Editing a nanobody against a SET domain lysine methyltransferase

The surface this nanobody covers consists of two short helical stretches and the strands and loops around them. It belongs to a SET domain-containing protein-lysine N-methyltransferase from Ignavibacteriota. Nothing here is measured: every structure and every effect on binding is a prediction.

Target: MKSLDKGWEDKFVIKKSKIKGAGKGVFATKEIKKGEHIGYYTGKAIKAKQLDKEPYISSLFILQITKNHFIYGEGKESNFVSFINHSNKPNAELIVSTRWKTGRIAAIRKIKPGEEIFYNYSDGYWKALEKTPG

Starting nanobody: EVQLVESGGGLVQPGGSLRLSCAASGSISRIFVMAWYRQAPGKGRELVAGIVLSIYINYADSVKGRFTISRDNAKNTLYLQMNSLRPEDTAVYYCAFYGVLSSTGEVGSYWGQGTLVTVSS

Residues are numbered sequentially along each chain, without an antibody numbering scheme. Edits are always in the binder, and each mutant is built on and compared with the baseline, the best design so far.

1. Problem: What do Y56E in CDR2 and Y98H in CDR3 do to the starting design?

Solution: The pair gives a large predicted loss. In the baseline, binder Tyr56 rests on target His86 and Tyr121, while binder Tyr98 hydrogen-bonds to target Gln64 and lies against Tyr125, Ala128 and Leu129. The mutant cannot be placed reliably. Giving up both large rings probably costs packing, though their shares cannot be separated.

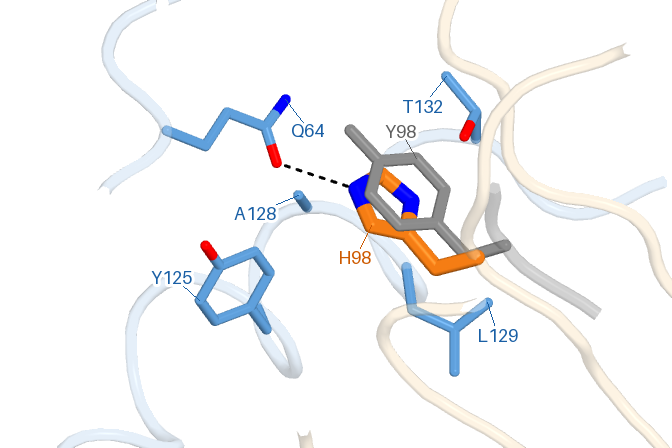
Y98H near target Gln64, Tyr125, Ala128 and Leu129, with the old side chain gray, the new one orange and the target blue. Here and below, any dashes link polar atoms that lie close in one sampled model; the text counts only contacts that most of the models share.

2. Problem: How does the binder respond to L53M in CDR2 and G105D in CDR3?

Solution: Predicted binding is essentially unchanged. Binder Met53 keeps leucine's contact with target Tyr125 and also reaches Leu60. Binder Asp105 forms a salt bridge with target Lys49, which glycine only grazed. These additions bring no clear benefit, perhaps because exposed charges are already well served by water, and neither edit is kept.

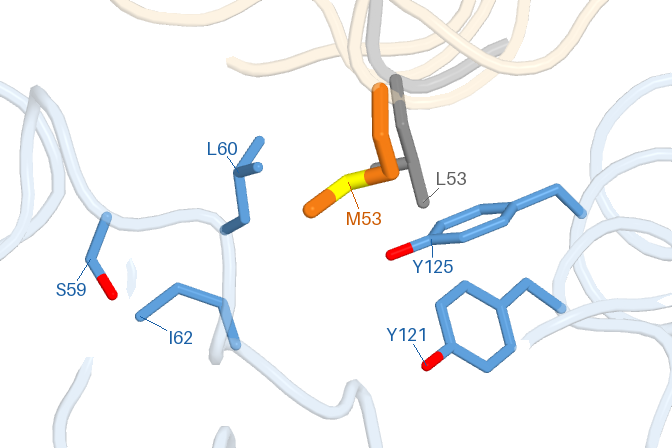
L53M near target Leu60, Tyr121 and Tyr125.

3. Problem: What happens when Y98H is paired with L53F?

Solution: Predicted affinity decreases sharply. Binder Leu53 and Tyr98 both touch target Tyr125 in the baseline, but the mutant has no dependable binding geometry. Y98H is shared with mutant 1, which casts suspicion on histidine, a shorter and more polar ring, without clearing its partners.

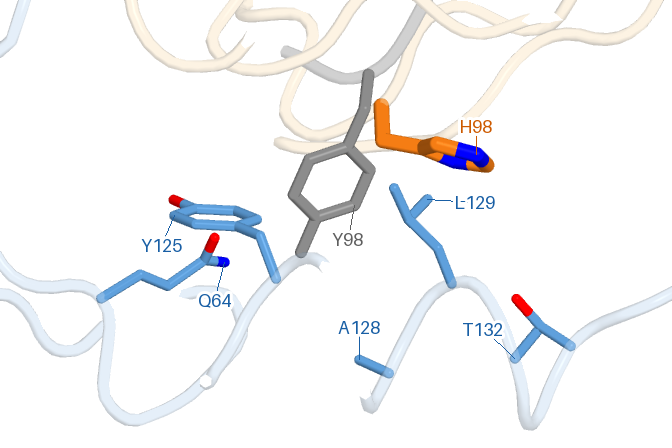
Y98H beside target Gln64, Tyr125, Ala128 and Leu129.

4. Problem: What is the effect of Y56R with the CDR3 edit V107I?

Solution: Predicted binding is reduced. Binder Arg56 still lies against target His86 and Tyr121, and binder Ile107 adds target Ala48 to valine's contacts with Lys67 and Phe70. The contacts do not explain the loss.

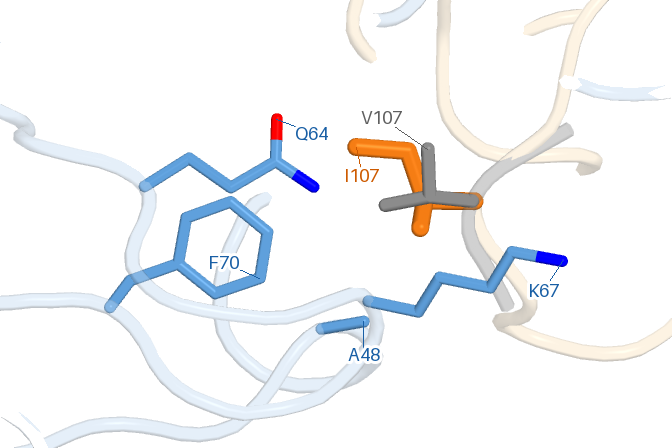
V107I among target Ala48, Gln64, Lys67 and Phe70.

5. Problem: How does a mutant with N58D in CDR2 and V100L in CDR3 fare?

Solution: It gives a large predicted gain. Binder Asn58 only brushed target Trp126, whereas Asp58 packs against it and forms a hydrogen bond; a carboxylate is a good acceptor for the indole NH. Binder Leu100, longer than valine, keeps target Ala48 and reaches Asp52, although binder Val107 lets go of target Lys67. Either edit could be responsible, and both enter the baseline.

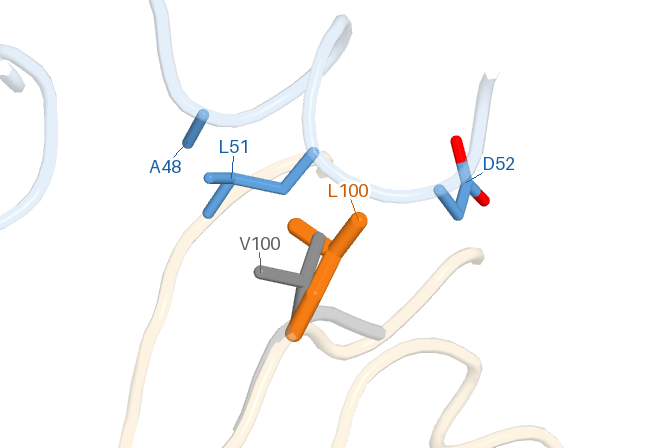
V100L near target Ala48, Leu51 and Asp52.

6. Problem: What follows from V33A in CDR1 together with I55R in CDR2?

Solution: Predicted affinity increases. Binder Ala33 touches target Tyr125 and Trp126 as valine did, and position 55 remains marginal near target Leu60. Binder Phe32 gains target Ile62, while binder Leu53 leaves target Tyr121 and Tyr125 and binder Tyr37 leaves target Leu129. A smaller residue at 33 may let the binder settle differently, but this is uncertain. Both edits are carried forward.

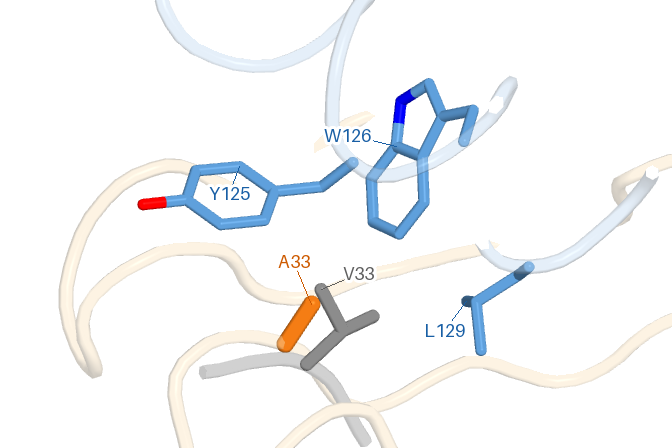
V33A against target Tyr125, Trp126 and Leu129.

7. Problem: What do R30N in CDR1 and S109L in CDR3 change?

Solution: They are computed to be strongly unfavorable, and no trustworthy complex emerges. In the baseline, binder Arg30 hydrogen-bonds to the backbone of target Tyr56 and Ser59, and binder Ser109 to target Thr132 and the backbone of Ala128. Asparagine lacks arginine's reach and leucine has no hydroxyl, so both attachments are plausibly weakened.

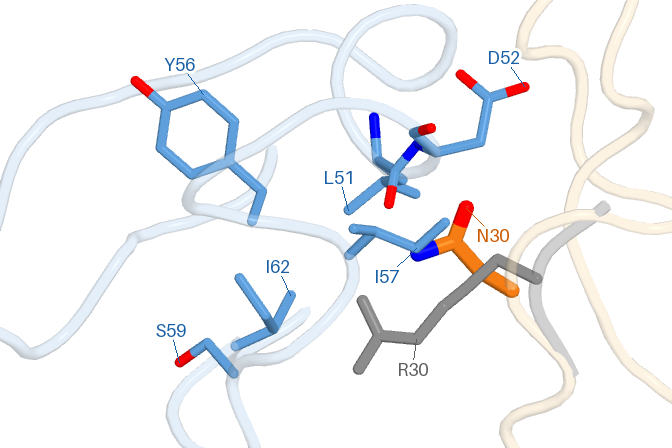
R30N, overlaid on the earlier design's pose, near target Tyr56, Ile57 and Ser59.

8. Problem: Where do M34Y in CDR1 and D58S lead?

Solution: Predicted binding is greatly reduced. Binder Asp58 hydrogen-bonds to target Asn88 and Trp126 in the baseline, and binder Met34 just grazes that tryptophan. Neither replacement holds a stable contact. Serine may be too short to make these bonds, and since position 34 usually faces a nanobody's core, tyrosine there could disturb the fold.

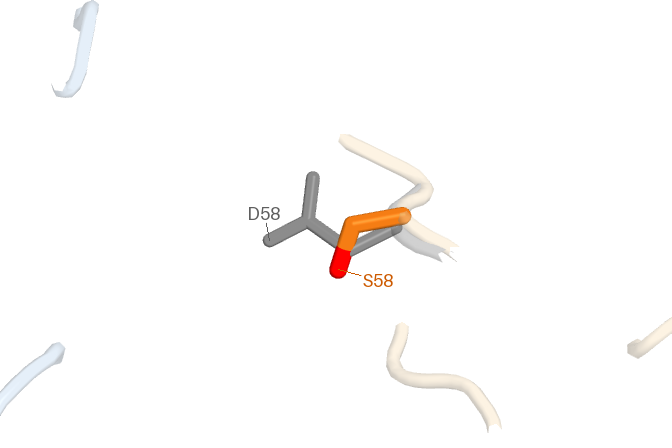
D58S, with the old binder overlaid on the new pose and no target residue close enough to draw.

9. Problem: What comes of S54N in CDR2 and L101D in CDR3?

Solution: Predicted binding is improved. Neither position touches the target consistently, before or after. Binder Arg30, however, gains hydrogen bonds to the backbone of target Leu51 and Ile57. The effect is presumably indirect, perhaps through loop shape, and both edits join the baseline.

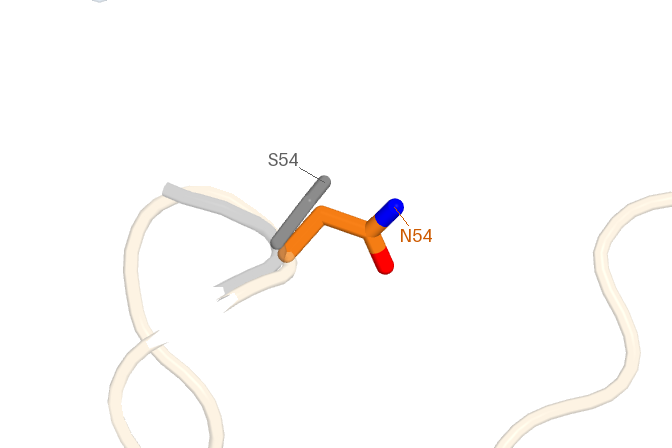
S54N, with no target residue close enough to draw.

10. Problem: How do R30K and the CDR2 edit G50P affect binding?

Solution: The result is a large predicted loss. Binder Lys30 keeps arginine's backbone bonds to target Tyr56, Ile57 and Ser59 but misses the one to Leu51. Binder Pro50 presses on target Trp126, which glycine hardly met. Meanwhile binder Ser29 loses target Asp52, and binder Val52 shifts from target Tyr125 toward Tyr121. Lysine's more limited bonding or backbone strain from proline could each contribute.

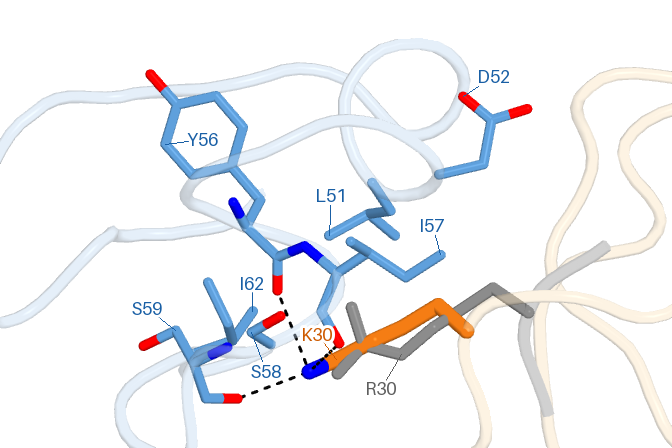
R30K beside target Leu51, Tyr56, Ile57 and Ser59.

11. Problem: What do A35R in CDR1 and F97S in CDR3 bring?

Solution: Predicted affinity decreases steeply. Binder Arg35 keeps alanine's contact with target Trp126, adds Leu129 and forms a salt bridge with Glu130. But binder Tyr37 loses its hydrogen bond to that glutamate, and binder Ala33 loses target Tyr125, which suggests crowding. Position 97 stays at the fringe of target Leu129, though removing its ring may loosen the binder's own packing.

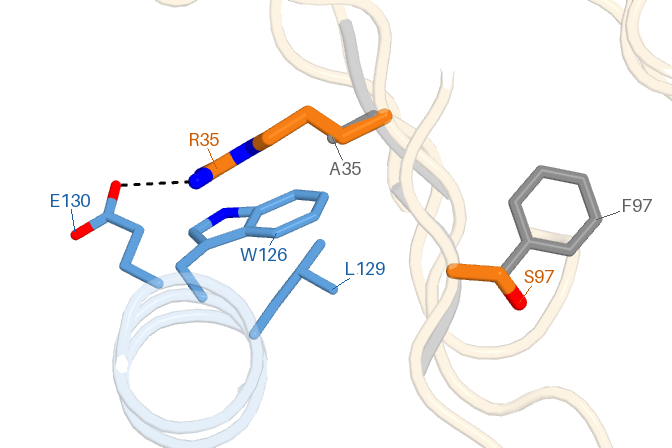
A35R and F97S near target Trp126, Leu129 and Glu130.

12. Problem: What happens with the larger side chains of Y98W and V107F?

Solution: The pair is computed to be highly unfavorable. Binder Trp98 keeps target Tyr125 and Leu129 and adds Trp126, but loses Ala128 and tyrosine's hydrogen bond to Gln64. Binder Phe107 extends beyond target Phe70 to Leu51 and Gln64. The bonds from binder Asp58 to target Asn88 and from binder Ser109 to target Ala128 also disappear, so the added bulk may shift the fit.

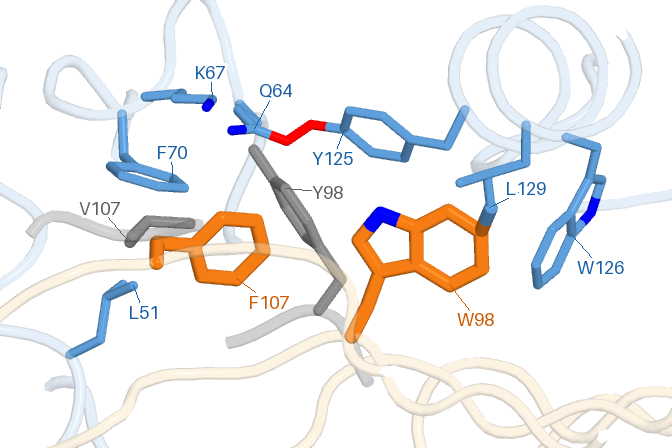
Y98W and V107F among target Leu51, Gln64, Phe70, Tyr125, Trp126 and Leu129.

13. Problem: What is the outcome of F32L in CDR1 with L100E?

Solution: Predicted binding falls a long way, and the mutant's position on the target is uncertain. In the baseline, binder Phe32 sits against the hydrophobic target residues Leu51, Ile62 and Tyr125, and binder Leu100 against target Ala48 and Asp52. Leucine at 32 may underfill its site, while glutamate at 100 may be repelled by that aspartate.

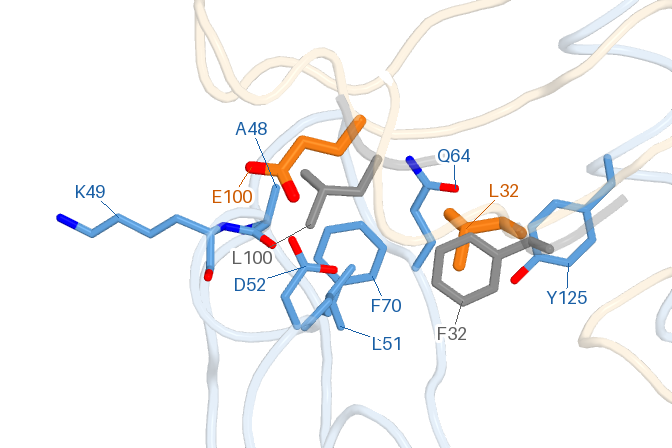
F32L and L100E near target Ala48, Leu51, Asp52 and Tyr125.

14. Problem: How does the combination of D58Y and Y98V compare with the baseline?

Solution: It gives a predicted loss. Binder Tyr58 only skims target Asn88 and Trp126, without aspartate's hydrogen bonds. Binder Val98 retains target Tyr125 and Leu129 but no longer reaches Gln64 or Ala128. The missing polar contacts are a likely cause, though binder Trp111 does gain a bond to the backbone of target Leu129.

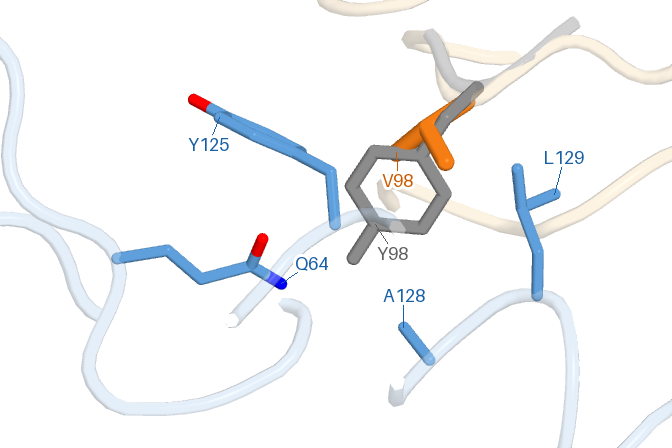
Y98V near target Gln64, Tyr125, Ala128 and Leu129.

15. Problem: What does the reversion A33V do alongside V107D?

Solution: Predicted binding is sharply reduced. Binder Val33 adds target Leu129 to Tyr125 and Trp126, and binder Asp107 trades packing on target Phe70 for a hydrogen bond to Gln64. Binder Phe32 also loses target Leu51 and Ile62. Earlier baselines accommodated Val33, so a charge beside the hydrophobic patch is the likelier cause, though it is not tested alone.

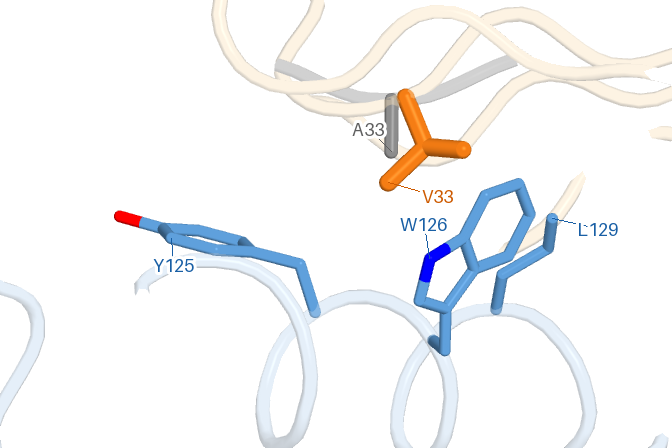
A33V against target Tyr125, Trp126 and Leu129.

16. Problem: How do the positive charges of Y98R and S109K fit?

Solution: A large predicted loss results, with no credible docked structure. Baseline binder residues Tyr98 and Ser109 both pack on target Leu129 and hydrogen-bond to target Gln64 and Thr132, respectively. Long, charged side chains probably suit this partly hydrophobic surface poorly.

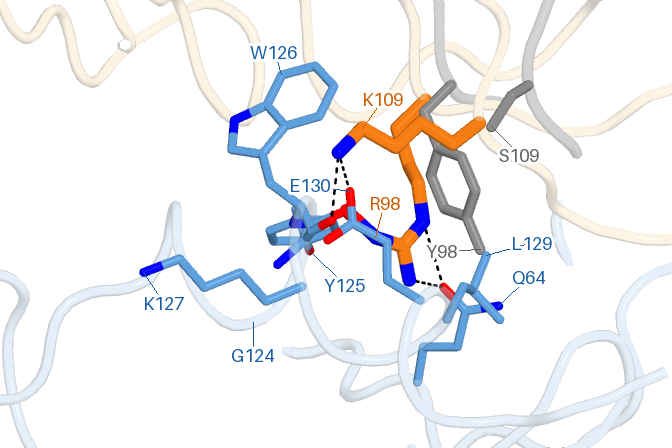
Y98R and S109K near target Gln64, Tyr125, Trp126 and Leu129.

17. Problem: What do F97T and S109D do in CDR3?

Solution: Predicted affinity decreases. Binder Thr97, like phenylalanine, scarcely touches target Leu129. Binder Asp109 keeps the hydrogen bond to target Thr132 but loses Leu129 and the bond to the Ala128 backbone, plausibly because a carboxylate cannot donate to a carbonyl as serine can. Binder Trp111 also loses its bond to the backbone of target Thr132.

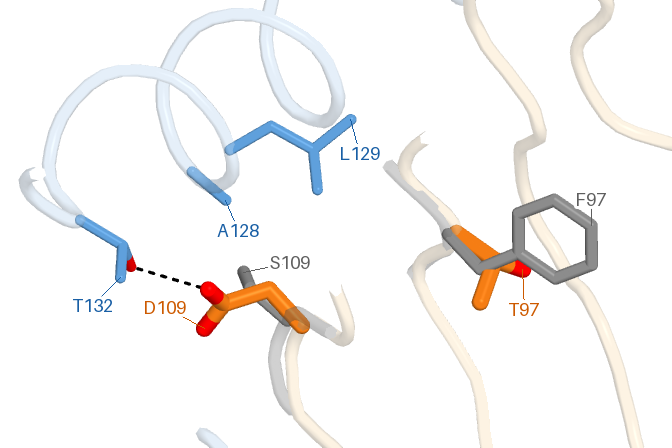
S109D and F97T near target Ala128, Leu129 and Thr132.

The best design overall is mutant 9, which carries V33A, S54N, I55R, N58D, V100L and L101D. Its interface is modelled with confidence, and its predicted binding is greatly improved over the start.

Final nanobody: EVQLVESGGGLVQPGGSLRLSCAASGSISRIFAMAWYRQAPGKGRELVAGIVLNRYIDYADSVKGRFTISRDNAKNTLYLQMNSLRPEDTAVYYCAFYGLDSSTGEVGSYWGQGTLVTVSS

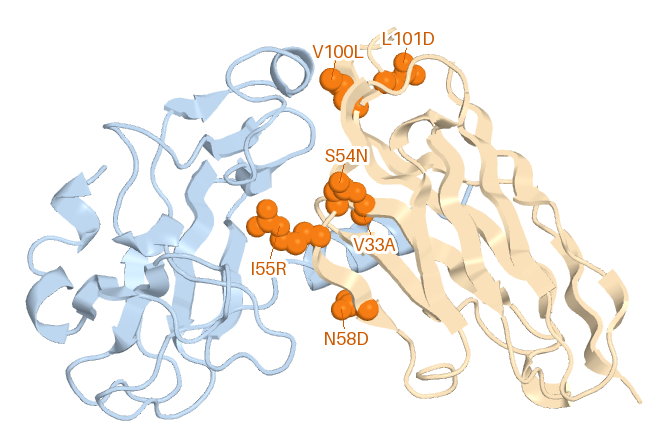
The final complex, with the target pale blue, the binder pale orange and side chains that differ from the start as orange spheres.

What does this target want from a binder? Because the edits come in pairs, preferences at single positions are inferences. The predictions favor close, mostly hydrophobic coverage of target Tyr125, Trp126 and Leu129: small binder residues at 33 and 35, valine at 52, and tyrosine at 98, whose hydroxyl also reaches target Gln64. Nearby, they favor binder Phe32 on target Leu51 and Ile62, binder Leu100 on target Ala48 and Asp52, binder Val107 on target Phe70, and binder Tyr56 on target His86 and Tyr121.

Around this packing, the predictions favor well-matched hydrogen bonders: binder Arg30 for the target backbone between Leu51 and Ser59, binder Asp58 for target Asn88 and Trp126, and binder Ser109 for target Ala128 and Thr132. Polar residues suit binder positions 54, 55 and 101, which make little or no contact. The predictions argue against replacing binder Arg30, Asp58, Tyr98 or Ser109, against extra bulk at 34, 35 or 107, against proline at 50, and against charges at 100 or 107, even where an edit offers a new contact.